# Nanobody designs against S-adenosylmethionine decarboxylase from Actinoplanes

Target sequence: MTRRGHQPSDGEFIFGLELVMDIDGCAPDVISDPGALRRYIAGLVEHIKMKPFGETWLHHFGHASAVAAGFTAFQAIETSSIIVHVSEGLDRVHINVFSCMPFDTGLAMDYSETFFGGSDTTFSILAR

Starting nanobody, numbered sequentially along the chain: EVQLVESGGGLVQAGGSLRLSCVASGILVSKHILAWYRQPPGNERDWVATIVGSYLLYADSVKGRFTVSRDNAKNTLYLQMNSLEPEDTATYYCWDYNSDIWGQGTLVTVSS

Here is the predicted structure of the unmutated complex.
């Protein structure tokens, strides 16, 4: 497991955060399973102490291109959001966690990497 | 086949301690997101604790009294429960987030 990315400096005042991460080497049977993706989002929301609003929007786009095929999931959170895009052909997930409140981004990354079984993560943490 | 088998439940007096075990097969506890949940009699299943990587996470109601841990050599998840209260009475389950497999549960009864 390797992790590369950028984050705000220590001491910077932060009202909210956005975690952007791409995880490579994901388990193919997890990223193609809508039940697994719903569990992922529910667990992430719970562990970073967020409150979901409404049901998870989740649809598969089964294009002929291997890199275009995959699920897209969106979860509204009160004043926040989680977006997941899967590329089945690359065994990769793209994840955005936006919040108007601080959250533990290290936990979010560890949880996400462990859930998907990923080998490499590229991330950015943005002050919002 | 993934299996999780809980043990260590029983009757204990308020203020007492118990240690629950969850022996896993078909997975490595070191590589999965594992949790303890509990279901009080007549109620919904409530989250208790999660272990993921180096993070140990607890519900507010058990913080400071319960400790989750794992022994990778024994492929076992533990829940150490101290300062037990009657409100802790429940069937305790372990759950593997990755495989969505639950154990069968172990009953903990805390008497006053």

Nothing here has been assayed: every structure and every effect on binding is a model's prediction.

Design 1. Variant p.Tyr55Asn behaves in the model as a severely compromised binder relative to its parent, the starting nanobody. Tyr55, in CDR2, lies against the target's helical residues Gly106, Leu107 and Asp110 and hydrogen-bonds to the Leu107 backbone. With Asn there, the complex has no reliable predicted arrangement. Asn can form hydrogen bonds, but probably lacks the reach and broad surface to cover this stretch of helix.

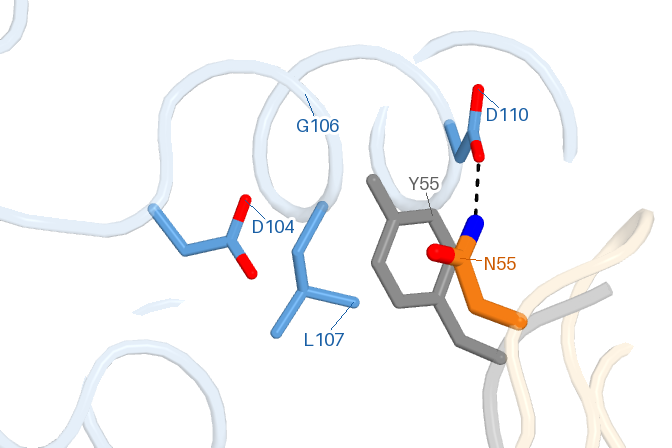
The p.Tyr55Asn swap beside target Asp104, Gly106, Leu107 and Asp110, with the old side chain gray, the new one orange and target residues blue. Throughout, dashed lines are the polar contacts of just the one model drawn; some don't hold up in repeat predictions, and the text doesn't count them.

Design 2. The p.Tyr55Lys/p.Leu57Gln variant's predicted engagement with the target fades sharply. In the parent, these CDR2 residues share target Leu107, and Leu57 also touches target His47. The variant cannot be placed with confidence. Flexible, polar side chains are plausibly poor cover for a leucine, although the effects of the swaps cannot be separated.

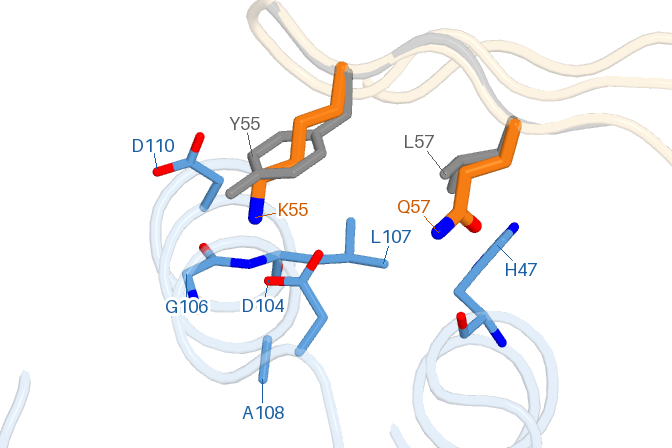
The p.Tyr55Lys/p.Leu57Gln variant laid onto the parent's pose, near target His47, Asp104, Gly106, Leu107 and Asp110.

Design 3. The p.Tyr58Phe variant should, by prediction, bind the target far less tightly than the parent. Tyr58 in CDR2 has no lasting contact with the target, yet removing its hydroxyl leaves the docking uncertain. The contacts do not explain this. The hydroxyl might support the nanobody's own structure, but that is conjecture.

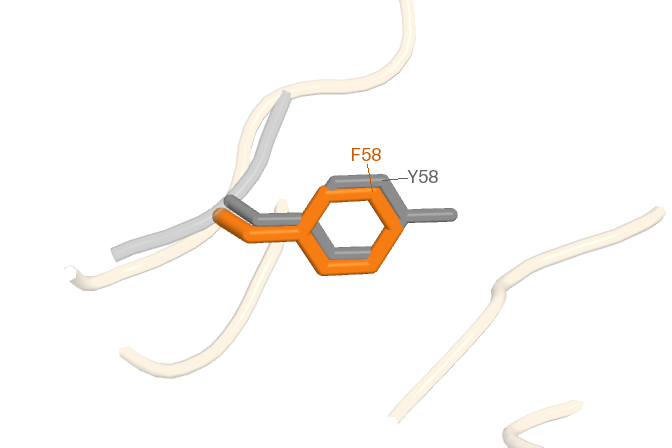
The p.Tyr58Phe swap, with no target residue near enough to be drawn.

Design 4. Here is what p.Tyr55Gln/p.Asp100Glu does to this binder: it greatly lowers predicted affinity. The parent's Asp100, in CDR3, forms a salt bridge with target Arg39. Glu keeps that charge on a longer side chain, while Gln removes the ring from position 55. No dependable pose emerges. Given design 1, losing Tyr55 could be enough to account for this, so little is learned about Glu100.

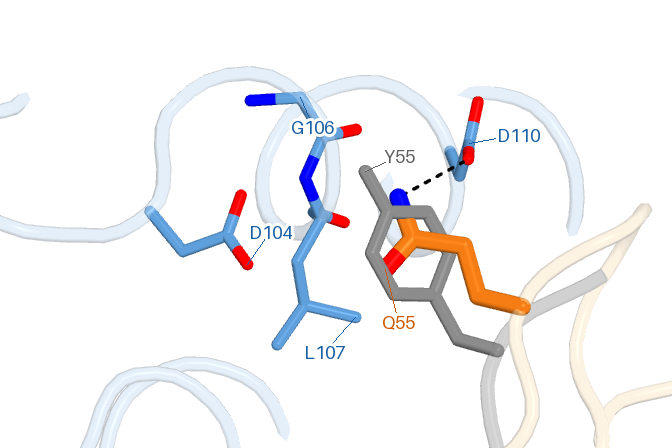
The p.Tyr55Gln swap near target Asp104, Gly106, Leu107 and Asp110.

Design 5. Once p.Tyr55Asn/p.Tyr97Asp is introduced, the nanobody becomes a much weaker binder in the model. Tyr97 in CDR3 rests against target His47 and Phe115, hydrogen-bonds to His47, and uses its backbone to bond with target Arg39. The variant finds no convincing placement. Asp seems ill suited to a partly hydrophobic site, but Asn55 already produces a large loss by itself.

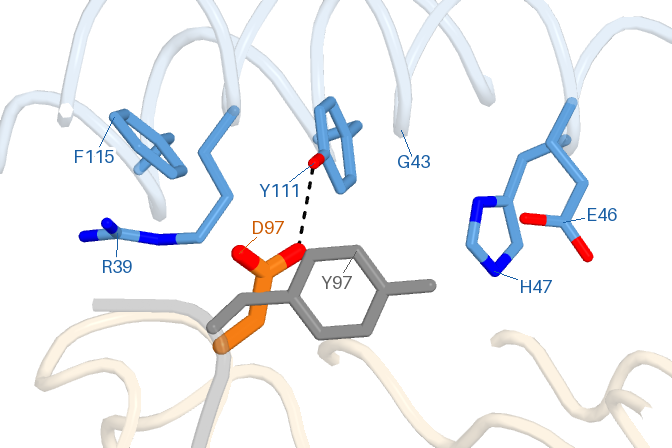
The p.Tyr97Asp swap among target Arg39, Gly43, Glu46, His47, Tyr111 and Phe115.

Design 6. Taken as a pair, p.Ile33Ala/p.Tyr55Leu may well bind the target far less tightly than the parent, according to the model. Ile33 in CDR1 sits against target Tyr111, Thr114 and Phe115, a largely nonpolar patch that Ala is probably too short to fill. Leu55 keeps hydrophobic bulk but has no side-chain group for hydrogen bonding. The binding mode becomes uncertain, and either swap could be responsible.

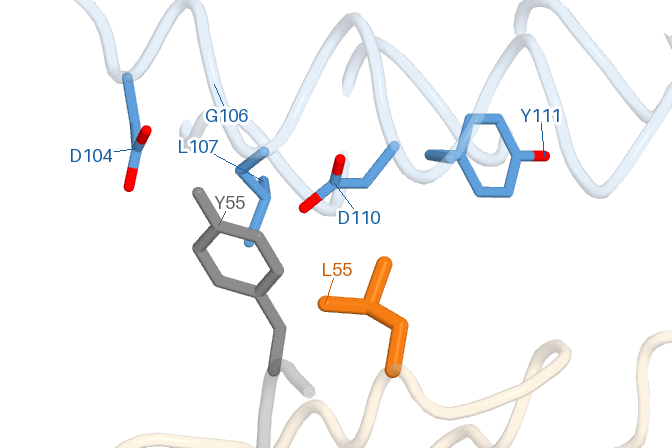
The p.Tyr55Leu swap near target Asp104, Gly106, Leu107, Asp110 and Tyr111.

Design 7. Variant p.Tyr55Asn/p.Tyr97Gln is predicted to behave as a badly compromised binder. Gln97 is neutral and longer than the Asp of design 5, but it still trades the ring beside target His47 and Phe115 for a polar group. Again no trustworthy complex forms. Gln97 does not rescue Asn55, and its own effect stays hidden.

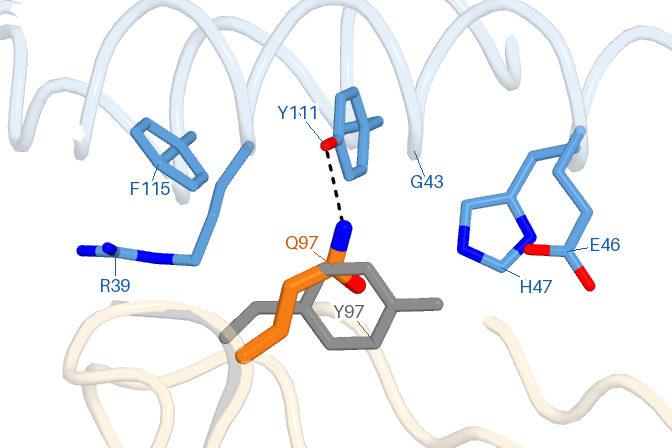
The p.Tyr97Gln swap among target Arg39, Gly43, Glu46, His47, Tyr111 and Phe115.

Design 8. The p.Ser54His/p.Leu57Gly variant's modelled engagement with the target falls steeply. The parent's Ser54 in CDR2 only grazes target Asp110, while Leu57 spans target His47 and Leu107. The variant has no well-defined docking even though Tyr55 is intact. Gly removes a nonpolar side chain and may loosen the loop, and His adds bulk at the interface edge. Either could matter.

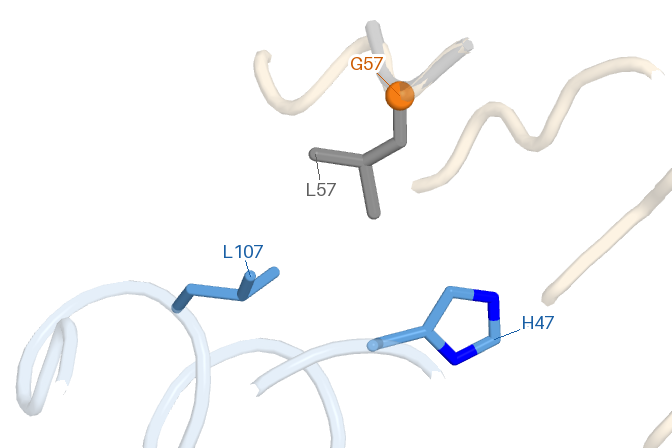
The p.Leu57Gly swap by target His47 and Leu107, with the variant laid onto the parent's pose.

Design 9. The p.Asp100Gly variant is expected to bind the target far more tightly than the parent. Asp100's salt bridge and side-chain packing with target Arg39 disappear, and Gly100 only brushes that residue. Meanwhile, the binder's Tyr97 gains contact with target Gly43. Glycine may let CDR3 settle more closely onto the helix, and an exposed salt bridge is often worth little once the cost of shedding water is paid. This design becomes the parent.

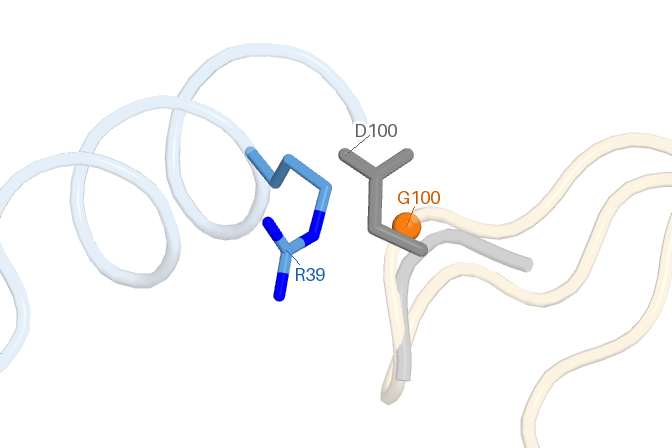
The p.Asp100Gly swap next to target Arg39.

Design 10. Here is what p.Thr50Asn/p.Gly53Arg does to the new parent: it raises predicted affinity. Both positions are in CDR2. Gly53 has no persistent target contact, whereas Arg53 lies along target Asp110 and Glu113, forms salt bridges with them and hydrogen-bonds to target Thr114. It also comes near the like charge of target Arg3. Asn50 keeps Thr50's hydrogen bond to target His47 but loses the packing against it. The binder's Val52 shifts from target Thr114 to Leu107, Asp110 and Tyr111, and framework Trp47 loses contact with target Glu46 and His47. Arg53's fit to the acidic patch is a plausible source of the gain, but neither swap is isolated. Both are carried forward.

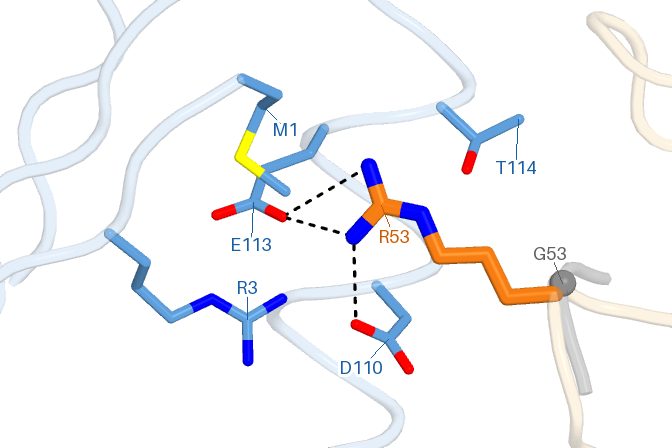
The p.Gly53Arg swap near target Met1, Arg3, Asp110, Glu113 and Thr114.

Design 11. Once p.Arg53Lys/p.Tyr97Phe is introduced, the nanobody is predicted to be neither a tighter nor a weaker binder. Lys53 preserves the salt bridges to target Asp110 and Glu113 but drops the Thr114 hydrogen bond and the packing along Glu113. Phe97 keeps the backbone bond to target Arg39 and the contacts with Gly43, His47 and Phe115, losing the hydrogen bond that this parent's Tyr97 makes to target Glu46. Unless the swaps offset each other, the lost interactions contribute little. The parent is retained.

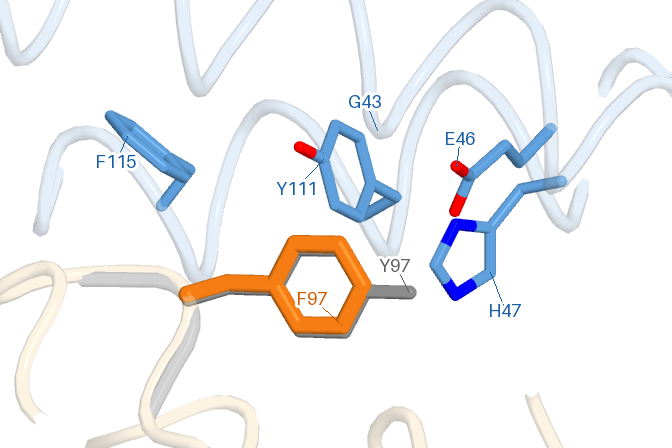
The p.Tyr97Phe swap among target Gly43, Glu46, His47, Tyr111 and Phe115.

Design 12. Taken as a pair, p.Arg53Ile/p.Ser99Lys may well bind the target about as tightly as the parent in the model. Ile53 still touches target Asp110 but gives up the salt bridges and the Thr114 hydrogen bond. It also removes the positive charge near target Arg3. Lys99 in CDR3, like Ser99, makes only glancing contact with target Arg39. This tempers the reading of design 10: charge at position 53 appears dispensable here, and contact with Asp110, shared by Arg, Lys and Ile, may matter more. Neither swap is kept.

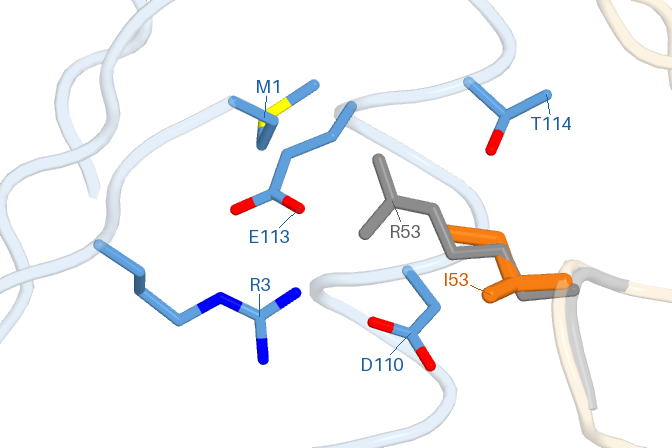
The p.Arg53Ile swap near target Met1, Arg3, Asp110, Glu113 and Thr114.

Design 13. Variant p.Arg53Tyr/p.Leu57His behaves computationally as a heavily compromised binder. Rings replace both the flexible Arg53 at target Asp110 and Glu113 and the Leu57 that touches target Leu107, and the complex can no longer be positioned reliably. Since position 53 accepts Lys and Ile, and designs 2 and 8 also lose Leu57, suspicion falls on His57. Tyr53 could nevertheless be too bulky.

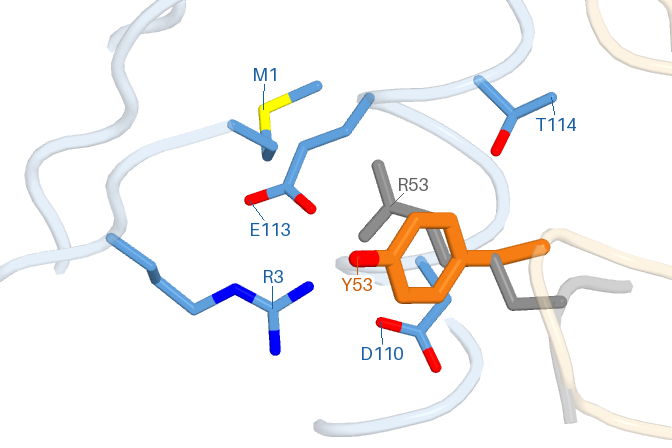
The p.Arg53Tyr swap near target Met1, Arg3, Asp110, Glu113 and Thr114.

Design 14. The p.Tyr55Leu/p.Tyr97Trp variant's computed engagement with the target drops drastically. In this parent, Tyr55 adds packing and a hydrogen bond with target loop residue Asp104 to its helix contacts, while Tyr97 lies against target Gly43, His47 and Phe115. Neither Leu55 nor Trp97 holds a consistent contact, and the binder's Arg53 and Asn98 lose their hydrogen bonds to target Thr114. The whole interface seems disturbed, perhaps because Leu cannot replace Tyr55's polar bonds, Trp crowds its site, or both.

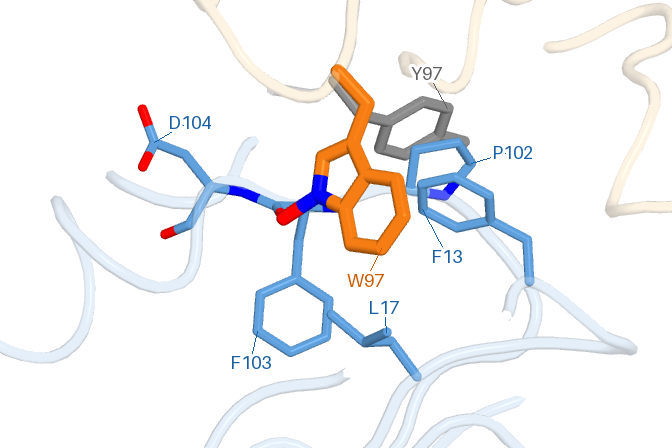
The p.Tyr97Trp swap with the parent laid onto the variant's pose, showing target Phe13, Leu17, Pro102, Phe103 and Asp104.

Design 15. The p.Tyr55Arg/p.Trp95Leu variant is predicted to bind the target less tightly than the parent. Arg55 forms salt bridges with target Asp104 and Asp110 and still touches Leu107, but loses the Gly106 contact and the bond to the Leu107 backbone. In CDR3, Trp95 lies against target Arg39, whereas Leu95 makes no stable contact. The binder's Arg53 also loses its bond to target Thr114. Arginine's length and charge may partly substitute for tyrosine, but the new salt bridges do not make up for the combined losses.

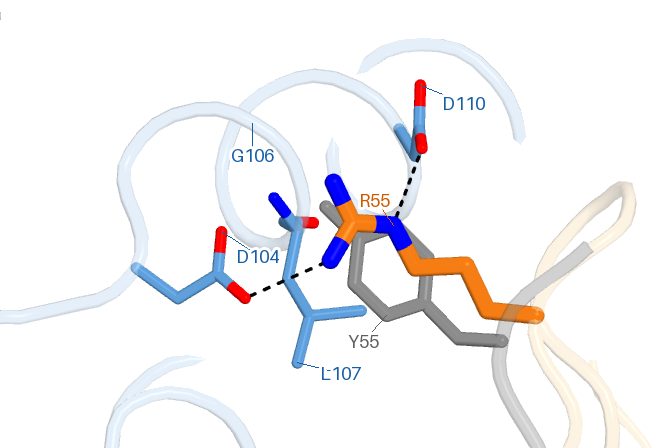
The p.Tyr55Arg swap near target Asp104, Gly106, Leu107 and Asp110.

Design 16. Here is what p.Asn50Thr/p.Tyr97Leu does to this binder: it raises modelled affinity. The restored Thr50 both hydrogen-bonds to and rests against target His47. Leu97 keeps the backbone bond to target Arg39 and the Phe115 contact, but exchanges Gly43, Glu46 and His47 for side-chain contact with Arg39 and Tyr111. The binder's Trp47 and Leu57 regain target His47, and Val52 returns to target Thr114 from Leu107, Asp110 and Tyr111. A branched, nonpolar residue may fit better beside Tyr111 and Phe115 while Thr50 restores packing around His47, though the credit cannot be divided. This design becomes the parent.

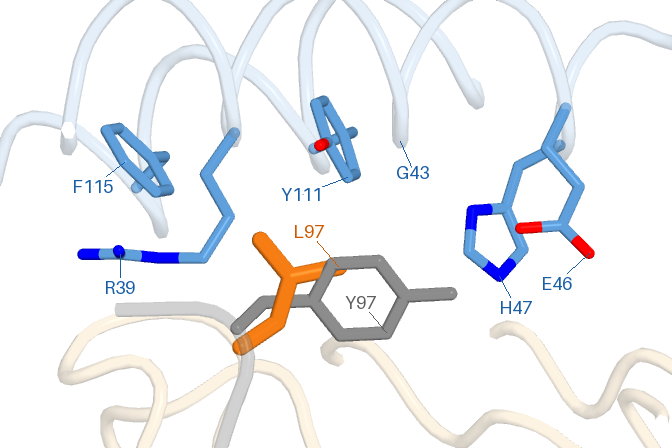
The p.Tyr97Leu swap among target Arg39, Gly43, Glu46, His47, Tyr111 and Phe115.

Design 17. Once p.His32Ser/p.Leu97Tyr is introduced, the nanobody becomes a far weaker binder by prediction. In CDR1, His32 and Ser32 alike only skim target Thr114. Tyr97 recovers contacts with target Gly43 and His47 and hydrogen-bonds to Glu46 and His47, but gives up Leu97's packing with Arg39 and Tyr111. The result is consistent with nonpolar fit counting for more than added hydrogen bonds here. However, earlier parents accommodate Tyr97, and His32 may help shape its loop, so the contacts do not fully explain so large a loss.

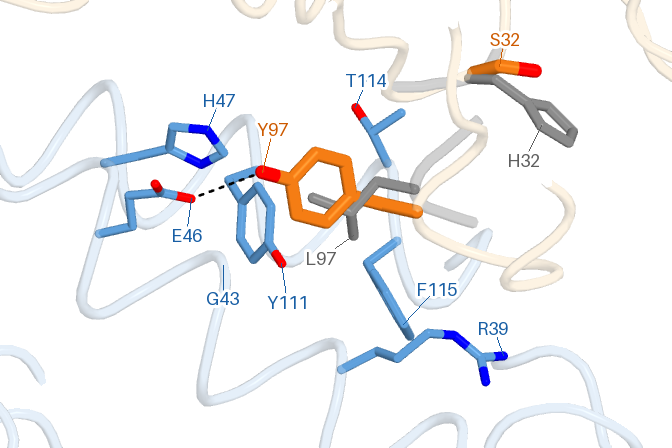
The p.His32Ser/p.Leu97Tyr swaps near target Arg39, Gly43, Glu46, His47, Tyr111, Thr114 and Phe115.

The best overall is design 16, which differs from the start by p.Gly53Arg/p.Tyr97Leu/p.Asp100Gly. Its interface is modelled with confidence, and it is predicted to bind far more tightly than the starting nanobody.

Final sequence: EVQLVESGGGLVQAGGSLRLSCVASGILVSKHILAWYRQPPGNERDWVATIVRSYLLYADSVKGRFTVSRDNAKNTLYLQMNSLEPEDTATYYCWDLNSGIWGQGTLVTVSS

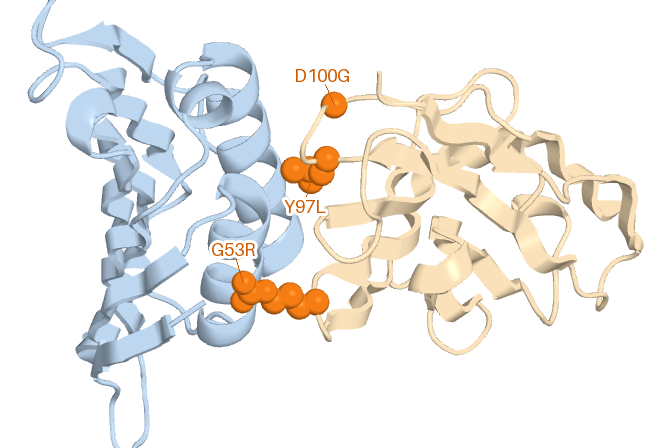
The whole final complex, with the target pale blue, the binder pale orange and side chains that differ from the start shown as orange spheres.

The predictions favor a binder that covers the target's helical surface from Arg39 to His47 and from Gly106 to Phe115. In CDR2, they favor Tyr55, whose ring and hydrogen bonding suit target Asp104, Gly106, Leu107 and Asp110. Nonpolar Leu57 lies between target His47 and Leu107, and compact, polar Thr50 serves His47. Position 53 appears to want a side chain that reaches target Asp110. Arg complements the local acids, but designs with Lys or Ile fare about as well.

At target Tyr111 and Phe115, the favored design places the branched, nonpolar Ile33 and Leu97. Target Arg39 is held by Trp95, by Leu97 and by backbone hydrogen bonds from binder positions 97 and 98. Gly is preferred to Asp at position 100, the only gain traced to a single swap.

The predictions argue against replacing Tyr55 or removing Tyr58's hydroxyl. They also discourage changing Leu57, shrinking Ile33 or Trp95, and putting Asp, Gln or Trp at position 97, although those swaps appear only alongside others. Extra salt bridges and hydrogen bonds do not reliably improve predicted binding to this target, and close side-chain fit appears to be the better guide.